Q: What is the target, and where is its site?

A: It is a winged helix-turn-helix domain-containing protein from Betaproteobacteria. The site centres on a helix with exposed alanine and methionine side chains, bordered by charged residues.

Q: The target sequence is: MPVEMPVETRVKTPEKILAALMARPDLTLAGLASSIGKSLSAVERATARLVREEKLRFVGPKKGGHWEVLE

The starting antibody Fv is: VH: QVQLQESGPGLVKPSQTLSLSCTVSGGSISTVKYAWSWIRQYPGKGLEWIGYIVGGFYREYNPSLKSRITISQHTSENQFSLKLNSVTVADTAVYYCARISKKDVLSGALDIWGQGTMVTVSS VL: QSVLTQPPSASGSPGQSVTISCTGTSSFDLGGKYVSWYQHHPGKAPKLIISEDNKRPSGVPDRFSGSKSGNTASLTVSGLQAEDEAEYYCSSLRDGKIIVFGGGTKLTVL

How do I read the results?

A: All structures and binding changes are a computational model's predictions, not measurements. Binder residues are marked HC (heavy chain) or LC (light chain) and numbered sequentially along each; unmarked residues are the target's.

Q: What comes of isoleucine in place of HC Val32, leucine in place of HC Lys33 and tryptophan in place of HC Tyr58?

A: The trial ranks better and becomes the running best. In CDR-H1, HC Ile32 reaches beyond Ala19 to Leu18 and Val69, and HC Leu33 rests against Glu71. In CDR-H2, tryptophan keeps tyrosine's contacts and adds Ser35 and Ile36. Broader nonpolar coverage probably helps, though the credit is shared.

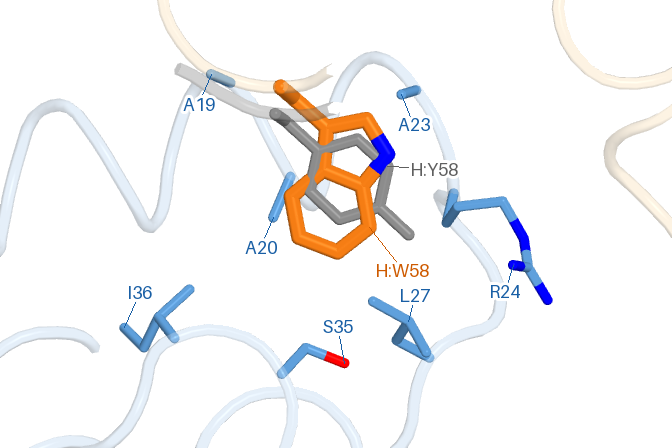
Tryptophan (orange) in place of HC Tyr58 (gray), with target residues including Ala19, Ser35 and Ile36 in blue. In every panel, a dashed line is a polar contact in that particular model; the text follows the consensus of the predictions, so the two can differ.

Q: And valine in place of HC Tyr52, with threonine in place of both HC Ser101 and HC Val105?

A: Computed binding goes down. HC Val52 cannot reach Ala23, and HC Thr105 brings a hydroxyl to nonpolar Met22 and Pro25; either could cost. HC Thr101, like serine, only grazes Met22.

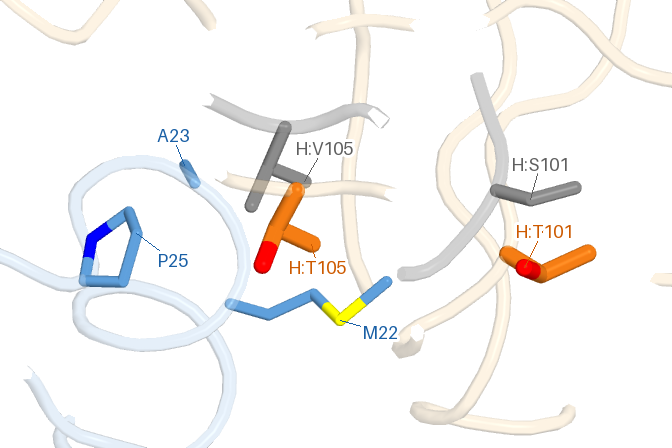
Threonine in place of HC Val105 and HC Ser101, near Met22 and Pro25.

Q: Asparagine in place of HC Arg59?

A: It ranks about the same, so the running best stands. The salt bridge to Glu8 disappears, suggesting that it contributes little.

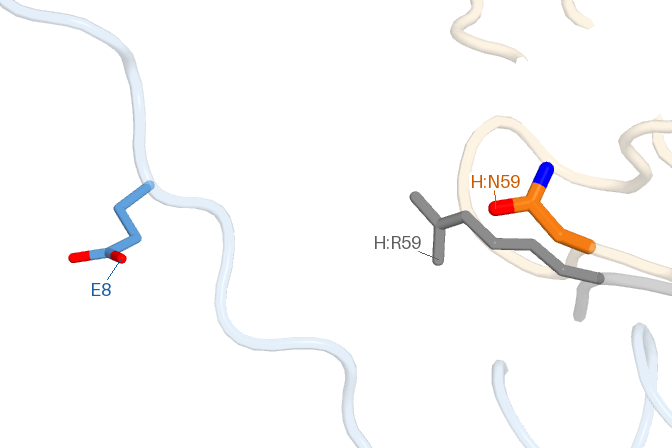
Asparagine in place of HC Arg59, with Glu8.

Q: What about isoleucine in place of HC Val54, arginine in place of HC Gly56 and leucine in place of HC Phe57?

A: This design is far inferior by the score. HC Ile54 adds Ala23 and HC Arg56 pairs with Glu15, but HC Leu57 loses Ile36, and other contacts with Ala23 and Pro25 go. Losing the ring or the flexible glycine may outweigh the gains.

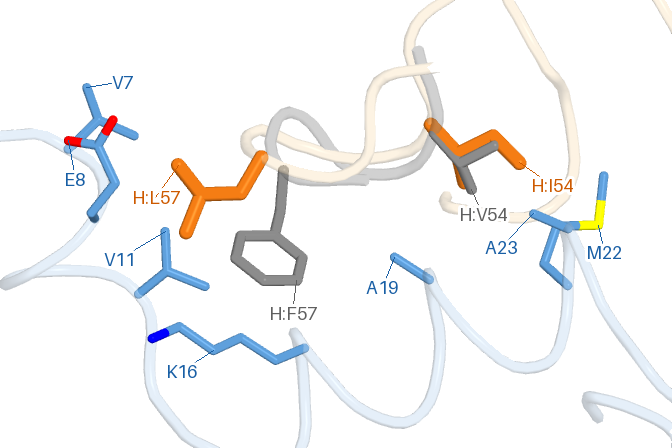
Leucine in place of HC Phe57 and isoleucine in place of HC Val54, near Val11, Lys16 and Ala19.

Q: Histidine in place of LC Lys97?

A: Computed binding goes up, and the replacement is kept. In CDR-L3, lysine holds a positive charge near positive Arg24. Mostly neutral histidine hydrogen-bonds to it instead, presumably relieving repulsion.

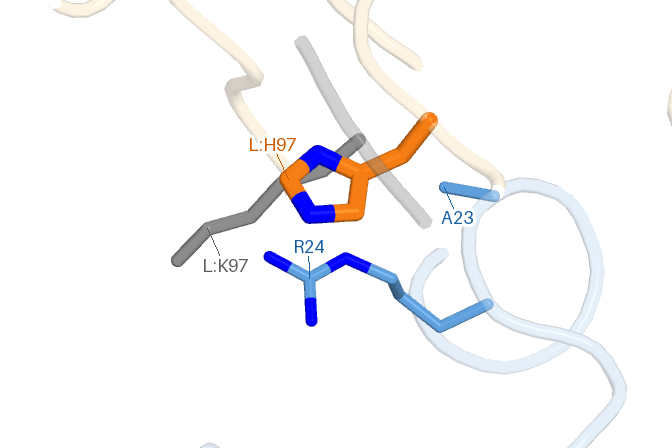
Histidine in place of LC Lys97, beside Ala23 and Arg24.

Q: Methionine in place of HC Ala35, phenylalanine in place of HC Trp58 and isoleucine in place of HC Lys102?

A: Together they rank far worse. HC Met35 gains packing on Met22 and Ala23, but HC Phe58 loses Ser35, and HC Ile102 cannot hydrogen-bond to Val69's backbone. This trial cannot apportion the damage.

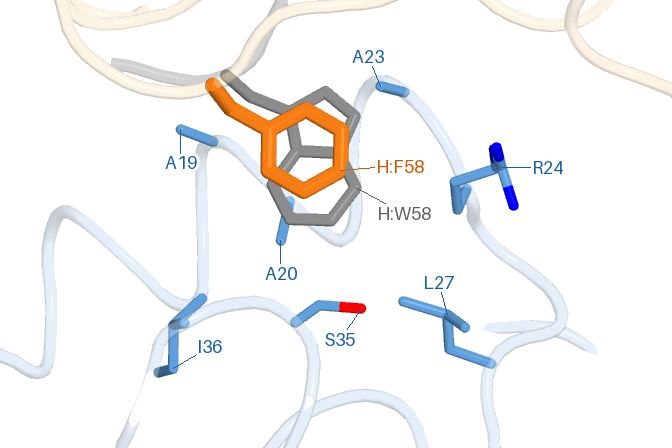
Phenylalanine in place of HC Trp58, near Ala19, Arg24 and Ser35.

Q: Aspartate in place of HC Ser101 and proline in place of HC Lys102?

A: Computed binding holds roughly level, and neither is kept. Both CDR-H3 positions still meet Met22, the aspartate only faintly. Proline gives up the Val69 hydrogen bond, which therefore seems dispensable here.

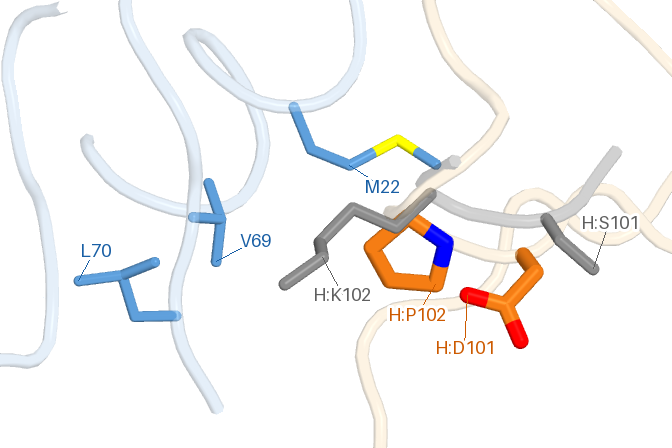
Proline in place of HC Lys102 and aspartate in place of HC Ser101, near Met22 and Val69.

Q: Phenylalanine in place of HC Trp58, alone?

A: It is inferior by the score. The smaller ring still covers Ala19, Ala20, Ala23 and Arg24 but misses Ser35, so tryptophan's reach appears to matter.

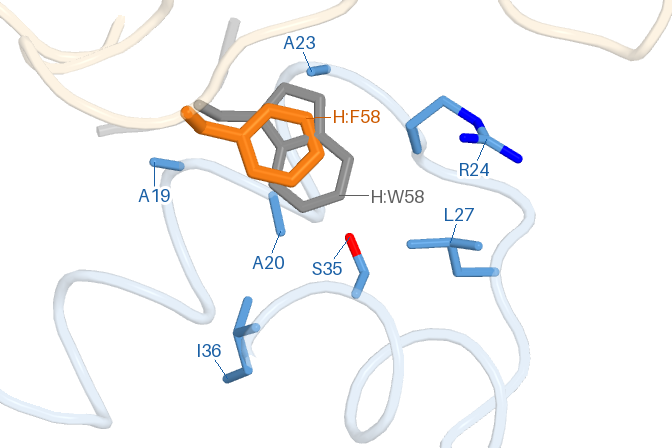
Phenylalanine in place of HC Trp58, with Ala20, Ala23 and Ser35.

Q: Leucine in place of both HC Gly56 and HC Val105, with alanine in place of HC Glu60?

A: Computed binding goes down sharply, and the model finds no reliable arrangement of the complex, so the new contacts are unknown. Alanine cannot keep HC Glu60's salt bridge to Arg24, and leucine may not fit where glycine sits, but these are guesses.

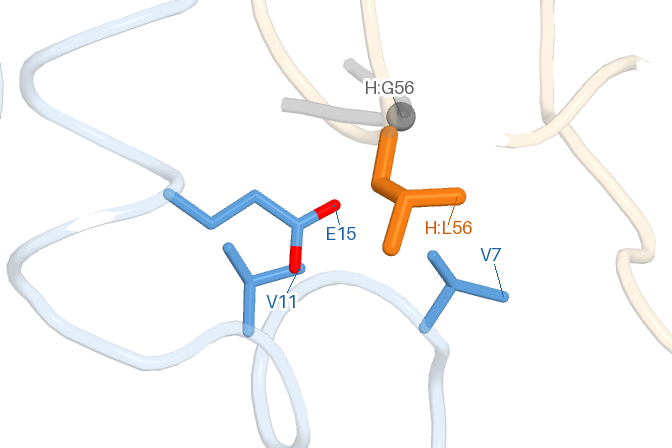
Leucine in place of HC Gly56, with Val7, Val11 and Glu15.

Q: Leucine in place of HC Ala35 and isoleucine in place of HC Val105?

A: The pair is superior by the score and joins the running best. HC Leu35 packs against Met22, which alanine hardly reaches, while HC Ile105 spans Met22 and Pro25. HC Tyr52 also gains a hydrogen bond to Ala23's backbone. Together they plausibly fill space around the methionine.

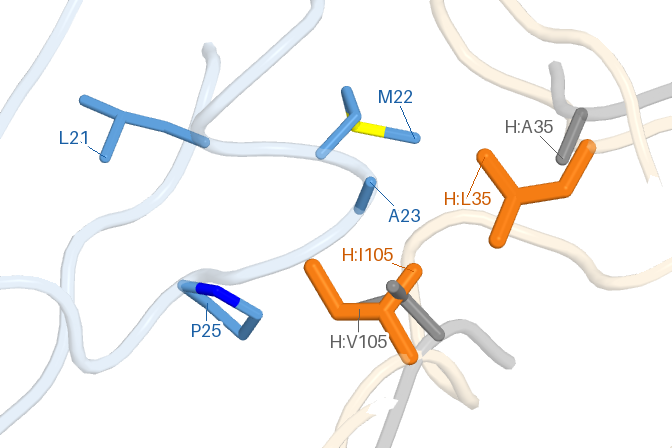
Isoleucine in place of HC Val105 and leucine in place of HC Ala35, around Met22 and Pro25.

Q: Glutamate in place of HC Phe57?

A: That ranks worse. Phenylalanine lies across Glu8, Val11, Glu15, Lys16 and Ala19; glutamate retains only Val11. Lost packing and a negative charge near the target's glutamates are likely causes.

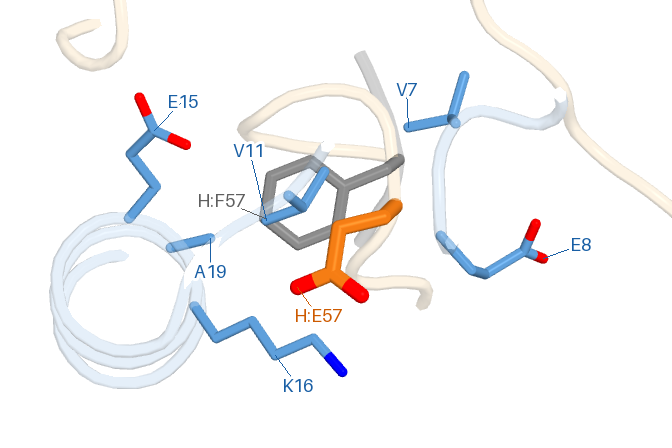
Glutamate in place of HC Phe57, near Glu8, Val11, Glu15 and Lys16.

Q: Aspartate in place of HC Glu60, tyrosine in place of HC Leu106 and glycine in place of HC Asp111?

A: The ranking scarcely moves, and the running best stays. HC Asp60 preserves the Arg24 salt bridge, HC Tyr106 trades His66 packing for a hydrogen bond to Asp26, and HC position 111 has no lasting contact either way.

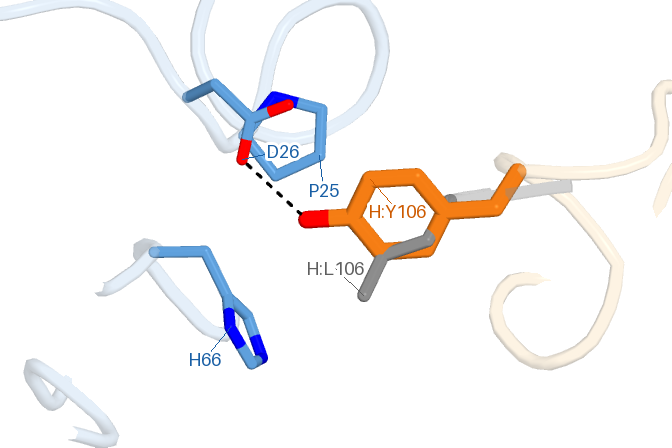
Tyrosine in place of HC Leu106, with Pro25, Asp26 and His66.

Q: Isoleucine in place of HC Leu33, threonine in place of HC Val54 and tyrosine in place of HC Ile105?

A: Computed binding goes down steeply. HC Ile33 loses Glu71, HC Thr54 loses Met22, and HC Tyr105 leaves Pro25 to hydrogen-bond with Val69's backbone. The binder shifts, and HC Ile32 comes off Leu18 and Ala19, suggesting a disrupted overall fit.

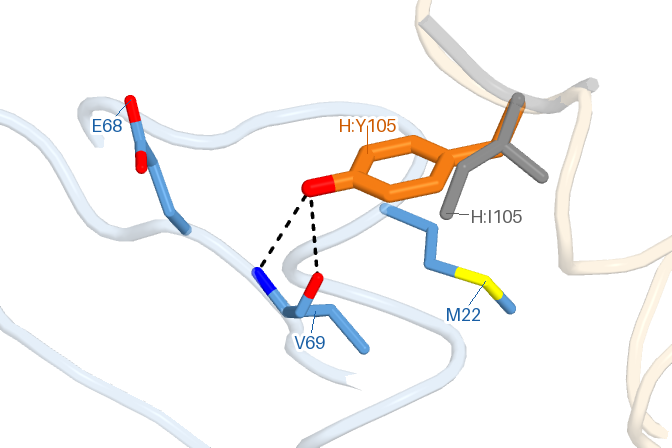
Tyrosine in place of HC Ile105, near Met22 and Val69, with the old binder overlaid on the new pose.

Q: Tyrosine in place of HC Ile32, arginine in place of HC Leu33 and tryptophan in place of HC Phe57?

A: The combination is inferior by the score. HC Tyr32 loses Ala19, HC Arg33 touches Glu71 without forming a salt bridge, and HC Trp57 swaps Glu15 for Ile36. HC Tyr52's hydrogen bond also goes, so the bulkier residues may disturb their neighbours.

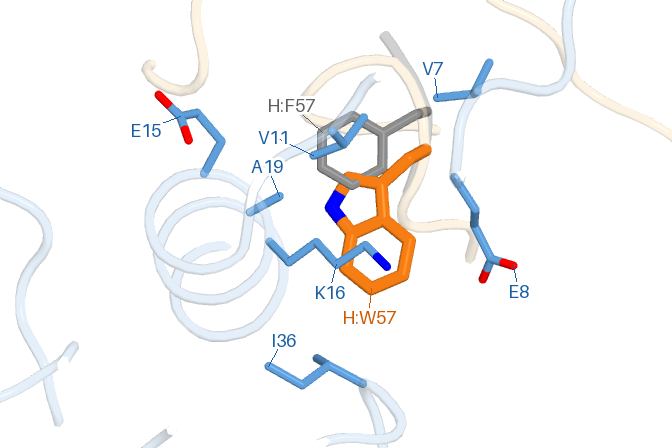
Tryptophan in place of HC Phe57, near Val11, Glu15 and Ile36.

Q: Tryptophan in place of HC Phe57, tyrosine in place of HC Ile105 and isoleucine in place of HC Leu106?

A: It ranks worse. HC Trp57 again trades Glu15 for Ile36. HC Tyr105 bonds to Val69's backbone but abandons Pro25, and HC Ile106 loses Pro25 and His66. Uncovering the proline may contribute.

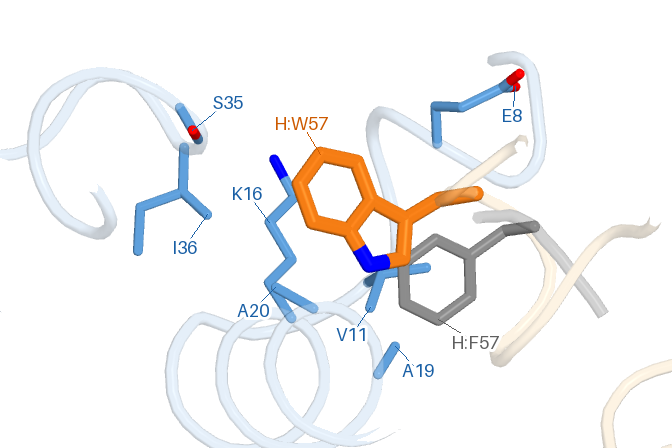
Tryptophan in place of HC Phe57, with Lys16, Ala19 and Ile36.

Q: Which design comes out best overall?

A: The one carrying HC Ile32, HC Leu33, HC Leu35, HC Trp58, HC Ile105 and LC His97. It ranks far better than the start, with a confidently predicted interface.

Its sequence is: VH: QVQLQESGPGLVKPSQTLSLSCTVSGGSISTILYLWSWIRQYPGKGLEWIGYIVGGFWREYNPSLKSRITISQHTSENQFSLKLNSVTVADTAVYYCARISKKDILSGALDIWGQGTMVTVSS VL: QSVLTQPPSASGSPGQSVTISCTGTSSFDLGGKYVSWYQHHPGKAPKLIISEDNKRPSGVPDRFSGSKSGNTASLTVSGLQAEDEAEYYCSSLRDGHIIVFGGGTKLTVL

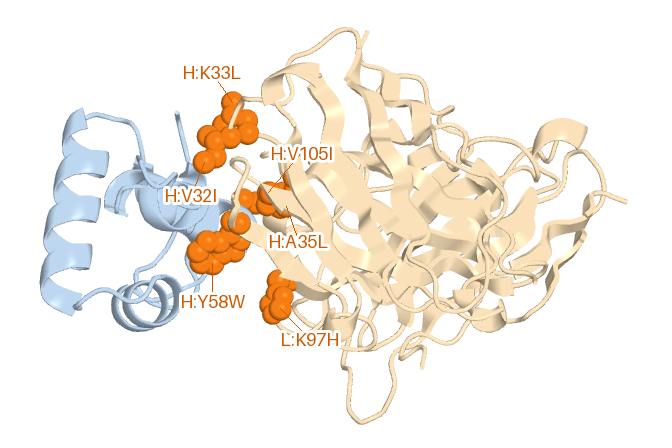
The final complex, target pale blue and binder pale orange, with side chains that differ from the start as orange spheres.

Q: What does this target want from a binder?

A: The predictions favor nonpolar coverage of Leu18, Ala19, Met22 and Pro25 by mid-sized aliphatic side chains: HC Ile32, HC Leu35, HC Val54 and HC Ile105, though these are judged only in combinations. Single replacements support tryptophan at HC 58, reaching Ser35, and phenylalanine at HC 57, across Val11 and Lys16. Beside Arg24 they favor histidine at LC 97, and an acid at HC 60 keeps a salt bridge there.

Avoid lysine beside Arg24, glutamate at HC 57 and a smaller ring at HC 58. Replacing HC Gly56 or putting tyrosine at HC 105 looks risky, although both appear only alongside other changes.